Designing a minibinder against EngB

The binder covers a patch of helices, loops and a little strand on EngB, a probable GTP-binding protein from Gammaproteobacteria. This surface offers glutamates, small alanines, a tyrosine and exposed backbone. Every structure and binding outcome here comes from computational prediction rather than measurement.

The target sequence: MAERRHTTSLISSMPELTARDFRTMRFLLSAPKLSALPPADRCEIAFAGRSNAGKSSALNALCEQGNLARTSKTPGRTQAINFFDNDRLRFADLPGYGFARVPPAIKAEWGALIEGYLAERETLAGIVLIMDARRPLLDFDRQLIEWGSAYGLAFHLMLTKADKLSRNEQHNVLRRTRAAVEGATAQLFSSTKRIGIEEARAAISALVPDDESDGDDPLIETSD

The starting binder, 63 residues long: MISLDELVRRYARLISDDPDIEADVLAARARRYGEDDPDRPTERGRRMRRHLESRLRREGVID

The predicted pose of the binder on its target:
């Protein structure tokens, strides 16, 4: 009778991201309109948030690159989606919202670009929403969640600048945020104290489809 | 059981200043994610239905 060999099962052949998948991110291009989007040839994760919520710092911390995403302090610049990628996936750094007073035409162009991207981009798998832990779920945050959820996108919510809250305040805001957004994951995060980086990487990895989630996107290259 | 098309129409009226356009966009997505195999909807299609139902219940539009 042949003896069974117990080899380590590959029961989780999931396409997990590693730290390398974040460290190898590099700038690809900037798209000020939907006709300028790069080819939809790999999985995309969008990063969204108000202009001062710490999105660029979070991207840089996740990718271990101090100047990958640049914070813009220039009011009135044309709003664009900045893309970063490597051989596995792409990050879409959405233009920040809620910035100081801008002309109505610029605000309308921003809305058309962002909603169009969320509605039409087939390779977009999910959204990481960056919110300052002291003021989460403001009006634009909720609007983005409403659009993405109605379009079937998954969310991971990052409560940034958590180091500016007491531990009681951290627990309370996390609980309230989790209760307010059904089906989303949420975490505390601090770029300066390096809190929650590995949790965020794991959450982003969980947004990437595998064979049992949405497998009808032929442009996503999975090798796992 | 309320159809996804009816959920879409009620939702569009709830949240949009131009509900006919919004309903058309959502209906196209619902067909893509929920109607290719209604016995096996995609994860996106399940998220859509769940969100629309939850929001409409919260607003008292459906039971």
């Amino acid at each position: 009778m042949a003896e069974r060999r117990h080899t380590t099962s590959l029961i989780s052949s999931m396409p997990e991201l590693t730290a390398r998948d974040f460290r190898t991110m590099r700038f690809l291009l900037s798209a000020p309109k939907l006709s300028a989007l790069p080819p939809a040839d790999r999985c995309e994760i969008a990063f969204a948030g108000r202009s001062n919520a710490g999105k660029s710092s979070a991207l840089n911390a996740l990718c271990e690159q101090g100047n990958l995403a640049r914070t813009s302090k220039t009011p009135g610049r044309t709003q664009a989606i900045n893309f970063f990628d490597n051989d596995r996936l792409r990050f879409a750094d959405l233009p920040g919202y809620g910035f100081a007073r801008v002309p109505p035409a610029i605000k309308a162009e921003w809305g058309a670009l962002i909603e169009g991207y969320l509605a039409e981009r087939e390779t977009l798998a999910g959204i990481v929403l960056i919110m300052d832990a002291r003021r989460p779920l403001l009006d634009f945050d909720r609007q983005l969640i409403e659009w993405g959820s109605a379009y079937g996108l998954a969310f991971h919510l990052m409560l940034t600048k958590a180091d500016k809250l007491s531990r009681n305040e951290q627990h309370n805001v996390l609980r309230r945020t989790r209760a307010a957004v059904e089906g989303a994951t949420a975490q505390l995060f601090s770029s300066t104290k390096r809190i929650g980086i590995e949790e965020a990487r794991a959450a982003i990895s969980a947004l990437v489809p595998d064979d049992e989630s949405d497998g009808d996107d032929p442009l996503i290259e999975t090798s796992d | 059981m309320i159809s996804l098309d009816e959920l879409v129409r009620r939702y569009a009226r709830l949240i949009s200043d131009d509900p006919d356009i919004e309903a058309d966009v959502l209906a196209a997505r619902a067909r893509r994610y929920g109607e290719d195999d209604p016995d096996r909807p995609t994860e996106r299609g399940r998220r859509m239905r769940r969100h629309l139902e939850s929001r409409l219940r919260r607003e008292g539009v459906i039971d």

Residues numbered up to 63 below belong to the binder, and those above 100 to the target.

What happens with Y11G/R47A? The design is predicted to bind worse than the start. Tyr11, on helix 1, hydrogen-bonds to target Glu146 and rests against Ala150, while Arg47, on helix 3, hydrogen-bonds to the Gly152 backbone. Glycine and alanine lack the side chains for these jobs, and the variant has no reliable placement.

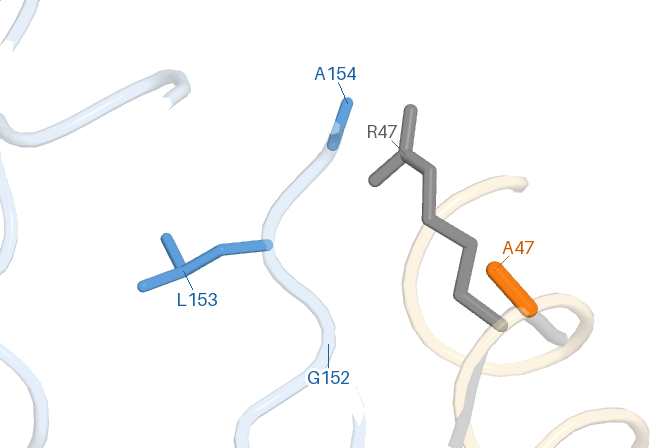
R47A overlaid on the earlier pose near Gly152 and Ala154, with the old side chain gray, the new orange and target residues blue. These views use one predicted model apiece and draw its polar contacts as dashes; only those that persist from model to model count as bonds in the text.

How does R32E/L52F/R55E fare? It is predicted to bind worse, so the start remains the running best. Arg32 on helix 2 and Arg55 on helix 3 form salt bridges with target Glu122 and Glu146, respectively, and Leu52 touches Ala150. The new pose is uncertain, but facing acids with acids plausibly turns attraction into repulsion.

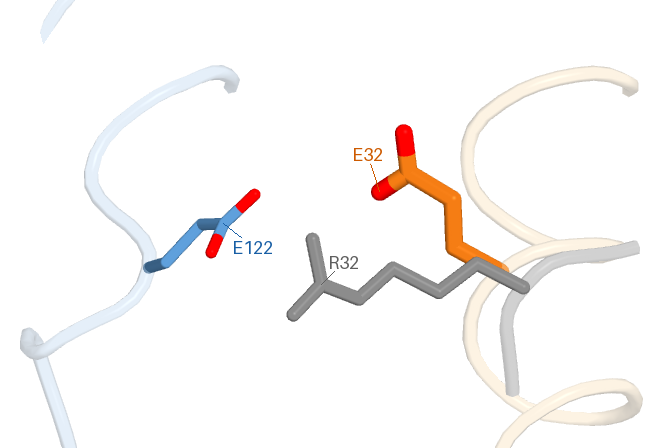
R32E overlaid on the earlier pose beside target Glu122.

What about E22L/R29K, both on helix 2? This pair is predicted to bind better and is carried forward. Glu22 lies near target Glu115, so leucine may relieve repulsion, though it makes no steady contact itself. Lys29 keeps arginine's hydrogen bond to the Ala119 backbone and its packing against Ala119 and Tyr151, while losing the bond to Leu118.

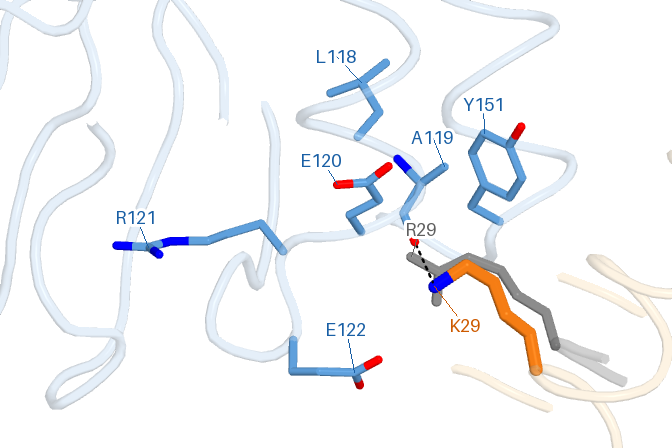
R29K with target Leu118, Ala119 and Tyr151.

Where does I15V/H51F lead? To better predicted binding, and a new running best. His51 hydrogen-bonds to target Glu146, whereas Phe51 gives up that bond and lies against Glu146, Ser149 and Ala150. A nonpolar ring may cover this stretch of helix more effectively. Position 15 only grazes Glu146 before and after, though its contribution cannot be separated.

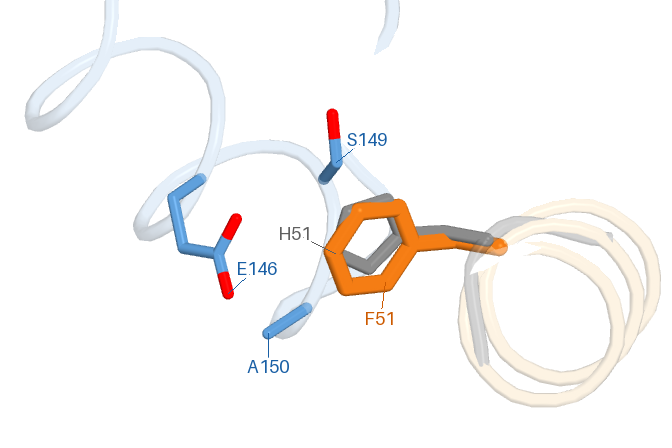
H51F with target Glu146, Ser149 and Ala150.

What follows from R44L/M48T on helix 3? The variant is predicted to bind far worse. Arg44 hydrogen-bonds to the backbone of target Leu124 and Tyr151, and Met48 brushes the stretch from Ser149 to Gly152. No dependable pose emerges, perhaps because leucine's side chain cannot donate those bonds and threonine has less reach than methionine.

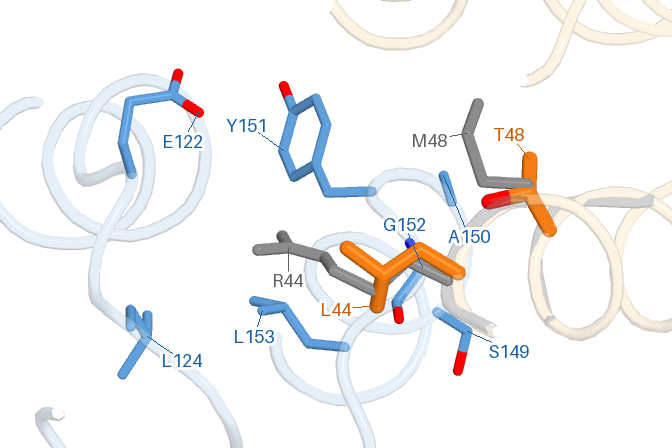
R44L/M48T overlaid on the earlier pose near target Leu124, Tyr151 and Gly152.

And V15S/R47A/R55E? Predicted binding is far worse, with no settled placement. Ala47 cannot replace arginine's bond to the target's Gly152 backbone, and Glu55 puts a negative charge where Arg55 pairs with Glu146. Both seem likelier causes than altering Val15's faint contact.

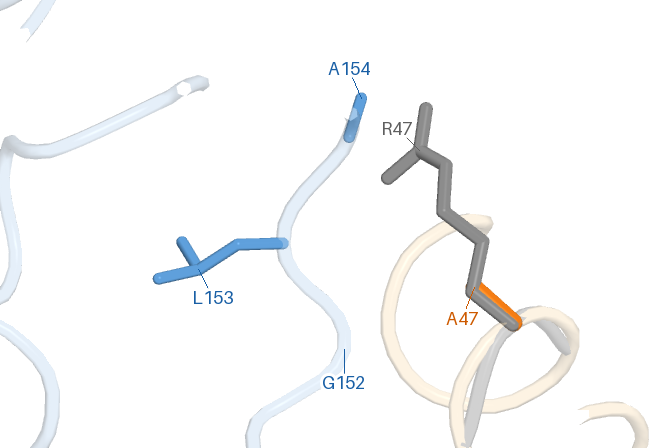
R47A overlaid on the earlier pose near target Gly152, Leu153 and Ala154.

What does K29R/R55V do? The design is predicted to bind far worse. Arg29 still meets target Ala119 and Tyr151 but lacks the salt bridge to Glu122 that Lys29 makes in the running best. Val55 lets go of Glu146. Elsewhere, Arg32 loses Glu122 and Arg44 loses its bond to the Tyr151 backbone, so the damage appears spread across the interface.

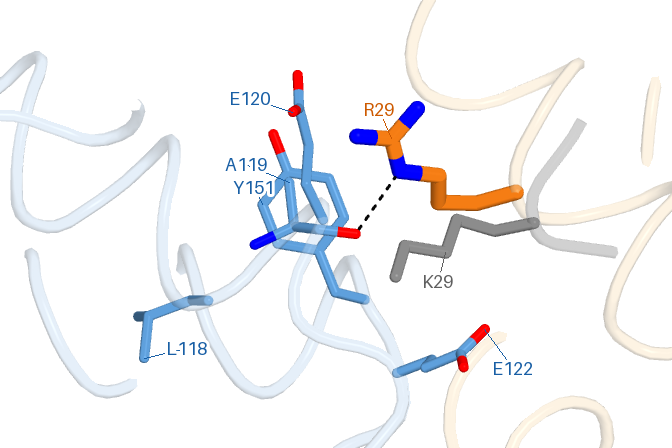
K29R with target Ala119, Glu122 and Tyr151.

How about K29D/F51L? It is predicted to bind far worse and cannot be placed with confidence. Aspartate is short and negative where Lys29 reaches target Glu122 and the Ala119 backbone. Leucine stays nonpolar but may cover less of Ser149 and Ala150 than the Phe51 ring does.

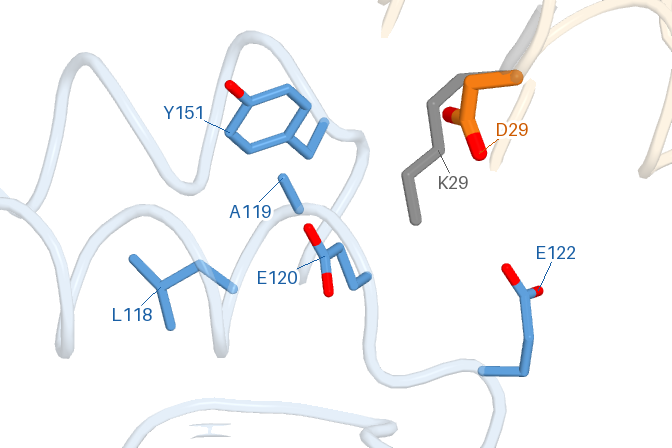
K29D overlaid on the earlier pose near target Ala119 and Glu122.

What comes of R47M/R50E? Modelled binding is far worse. Met47 retains contact with target Ala154 but loses Gly152, including the backbone hydrogen bond. Arg50's light touch on Glu182 disappears with glutamate, possibly through repulsion. The binder shifts, and although Tyr33 gains a bond to the Tyr151 backbone, Arg44 loses its own, and Lys29 loses its salt bridge.

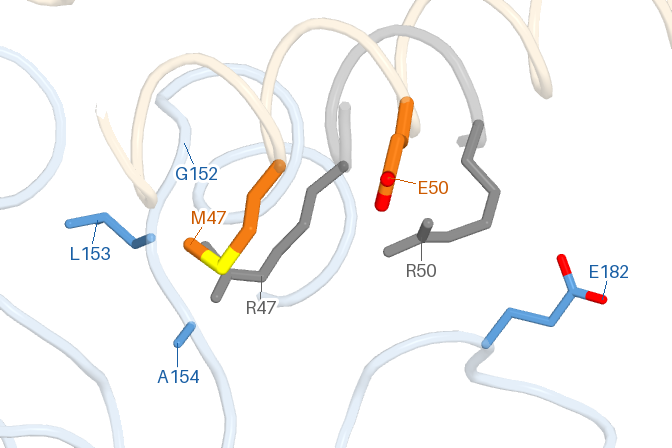
R47M/R50E with target Gly152, Ala154 and Glu182.

Suppose the mutations are K29L/R32A: what then? The result is predicted to bind far worse. Lys29 and Arg32 both pair with target Glu122, and neither replacement carries a charge. The pose is unresolved, but the trial suggests that nonpolar side chains cannot stand in for this basic pair.

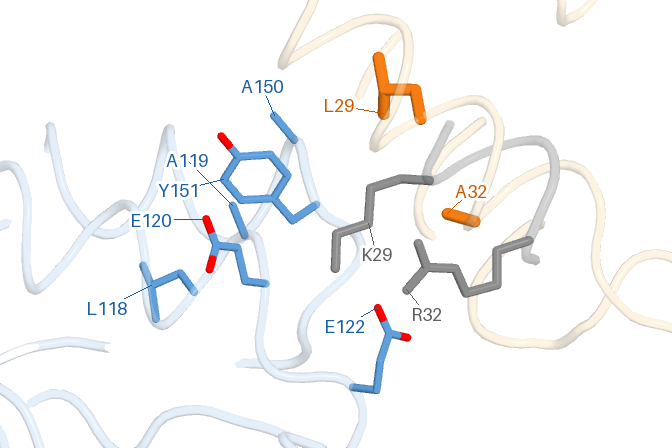
K29L/R32A overlaid on the earlier pose near target Ala119, Glu122 and Tyr151.

How does helix 2 take V25L/L26E/R32E? Predicted binding is far worse, leaving no trustworthy pose. Val25 only skims target Tyr151, but Leu26 sits against Ala150 and Tyr151, where burying a charge would probably be costly. Glu32 also replaces a partner of Glu122 with a like charge.

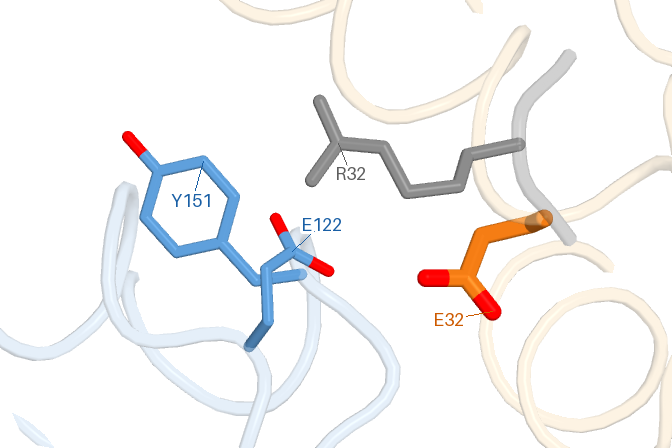
R32E overlaid on the earlier pose near target Glu122 and Tyr151.

What is the effect of R47A/R55I? This variant is expected to bind far worse, and its placement is unclear. Neither new side chain can reproduce the arginines' bonds to target Gly152 and Glu146. No acid is introduced, which suggests that losing these two arginines is costly even without charge reversal.

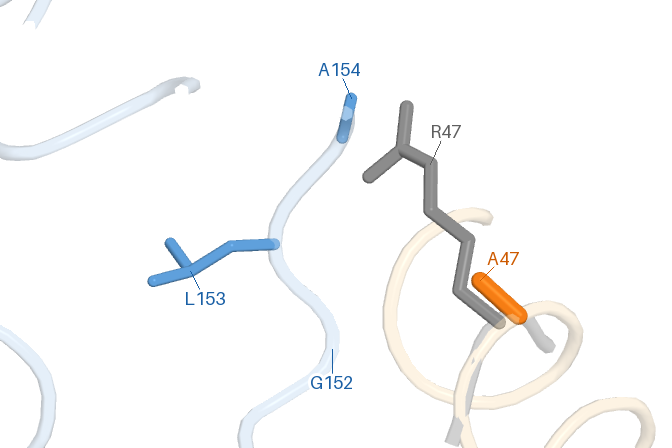
R47A overlaid on the earlier pose beside target Gly152 and Ala154.

Where does R50N/F51E leave the design? It is predicted to bind far worse, with no clear pose. Arg50 scarcely reaches target Glu182, whereas Phe51 covers Glu146, Ser149 and Ala150. Trading that ring for an acid beside Glu146 is the likelier problem.

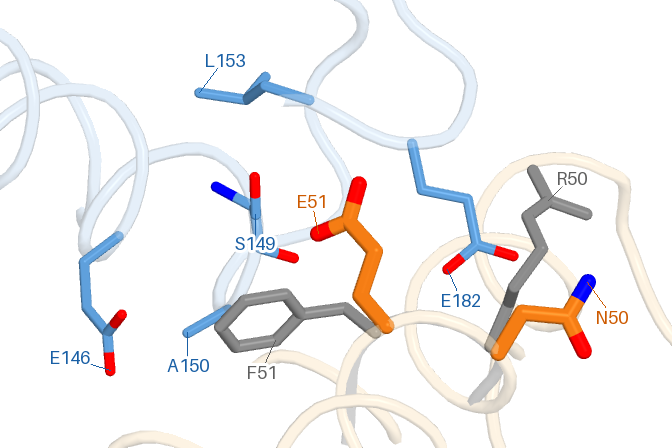
R50N/F51E overlaid on the earlier pose near target Glu146, Ala150 and Glu182.

What should we expect from A30L/E35A/P41A? The design is predicted to bind better and becomes the running best. Position 30 on helix 2 and loop positions 35 and 41 make no lasting target contact before or after, so their own contacts do not explain the gain. The pose shifts and Leu22 now meets target Tyr151, which may reflect an indirect effect on the binder's shape.

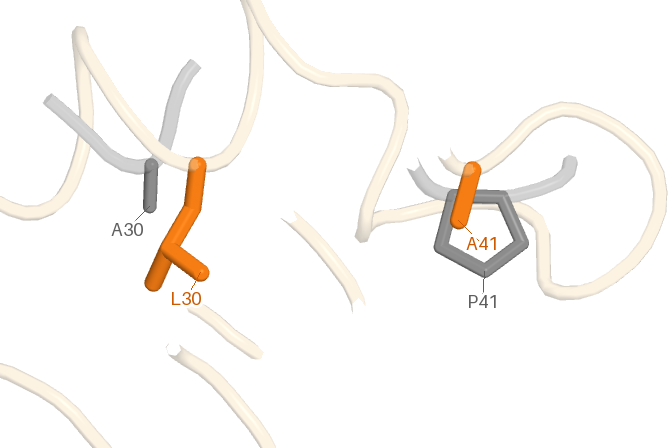
P41A and A30L, with no target residue close enough to be drawn.

How does R32Y/F51K compare? It is predicted to bind far worse, and no reliable pose results. Tyrosine cannot supply Arg32's salt bridge to target Glu122. Lysine might seem a match for Glu146, but it lacks Phe51's broad packing face. Either loss could be responsible.

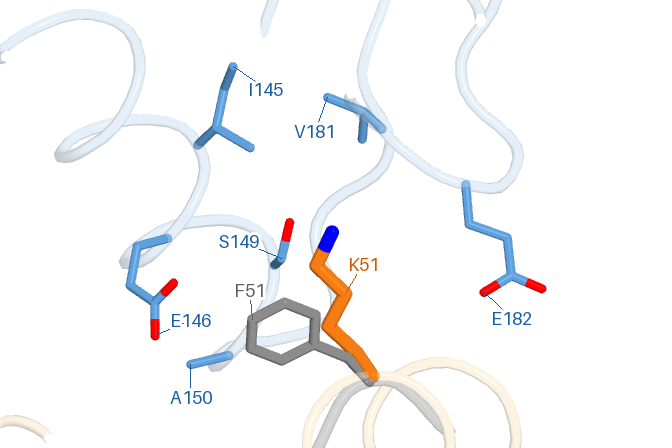
F51K overlaid on the earlier pose near target Glu146, Ser149 and Ala150.

The best design overall carries E22L/R29K, I15V/H51F and A30L/E35A/P41A. It is predicted to bind far better than the start, with a confidently modelled interface.

Its sequence: MISLDELVRRYARLVSDDPDILADVLAAKLRRYGADDPDRATERGRRMRRFLESRLRREGVID

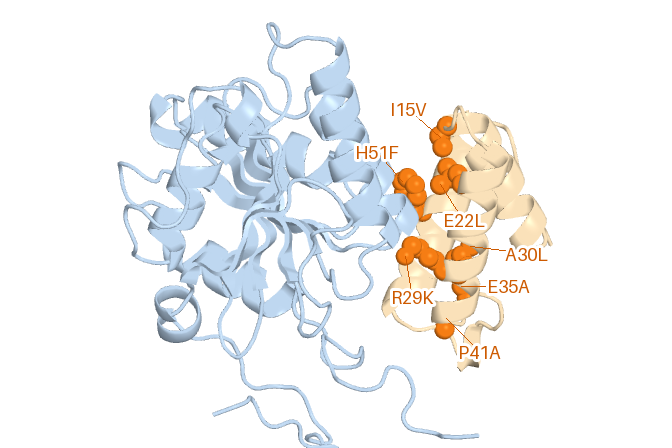
The final complex, with the target pale blue, the binder pale orange and side chains that differ from the start as orange spheres.

So what does this target want? The predictions favor positive side chains facing its glutamates: Lys29 and Arg32 at Glu122, and Arg55 at Glu146, with Tyr33 and Tyr11 adding hydrogen bonds to those respective acids. They favor long hydrogen-bond donors, Arg44 and Arg47, for the target backbone at Leu124, Tyr151 and Gly152. Around target Ala150 and Tyr151, they favor nonpolar cover from Leu22, Leu26, Met48 and the ring of Phe51.

Because mutations come in groups here, each position's importance is an inference. Still, the predictions argue against removing the interface arginines, giving up the ring at binder position 51, or placing acids at binder positions 26, 29, 32, 51 and 55.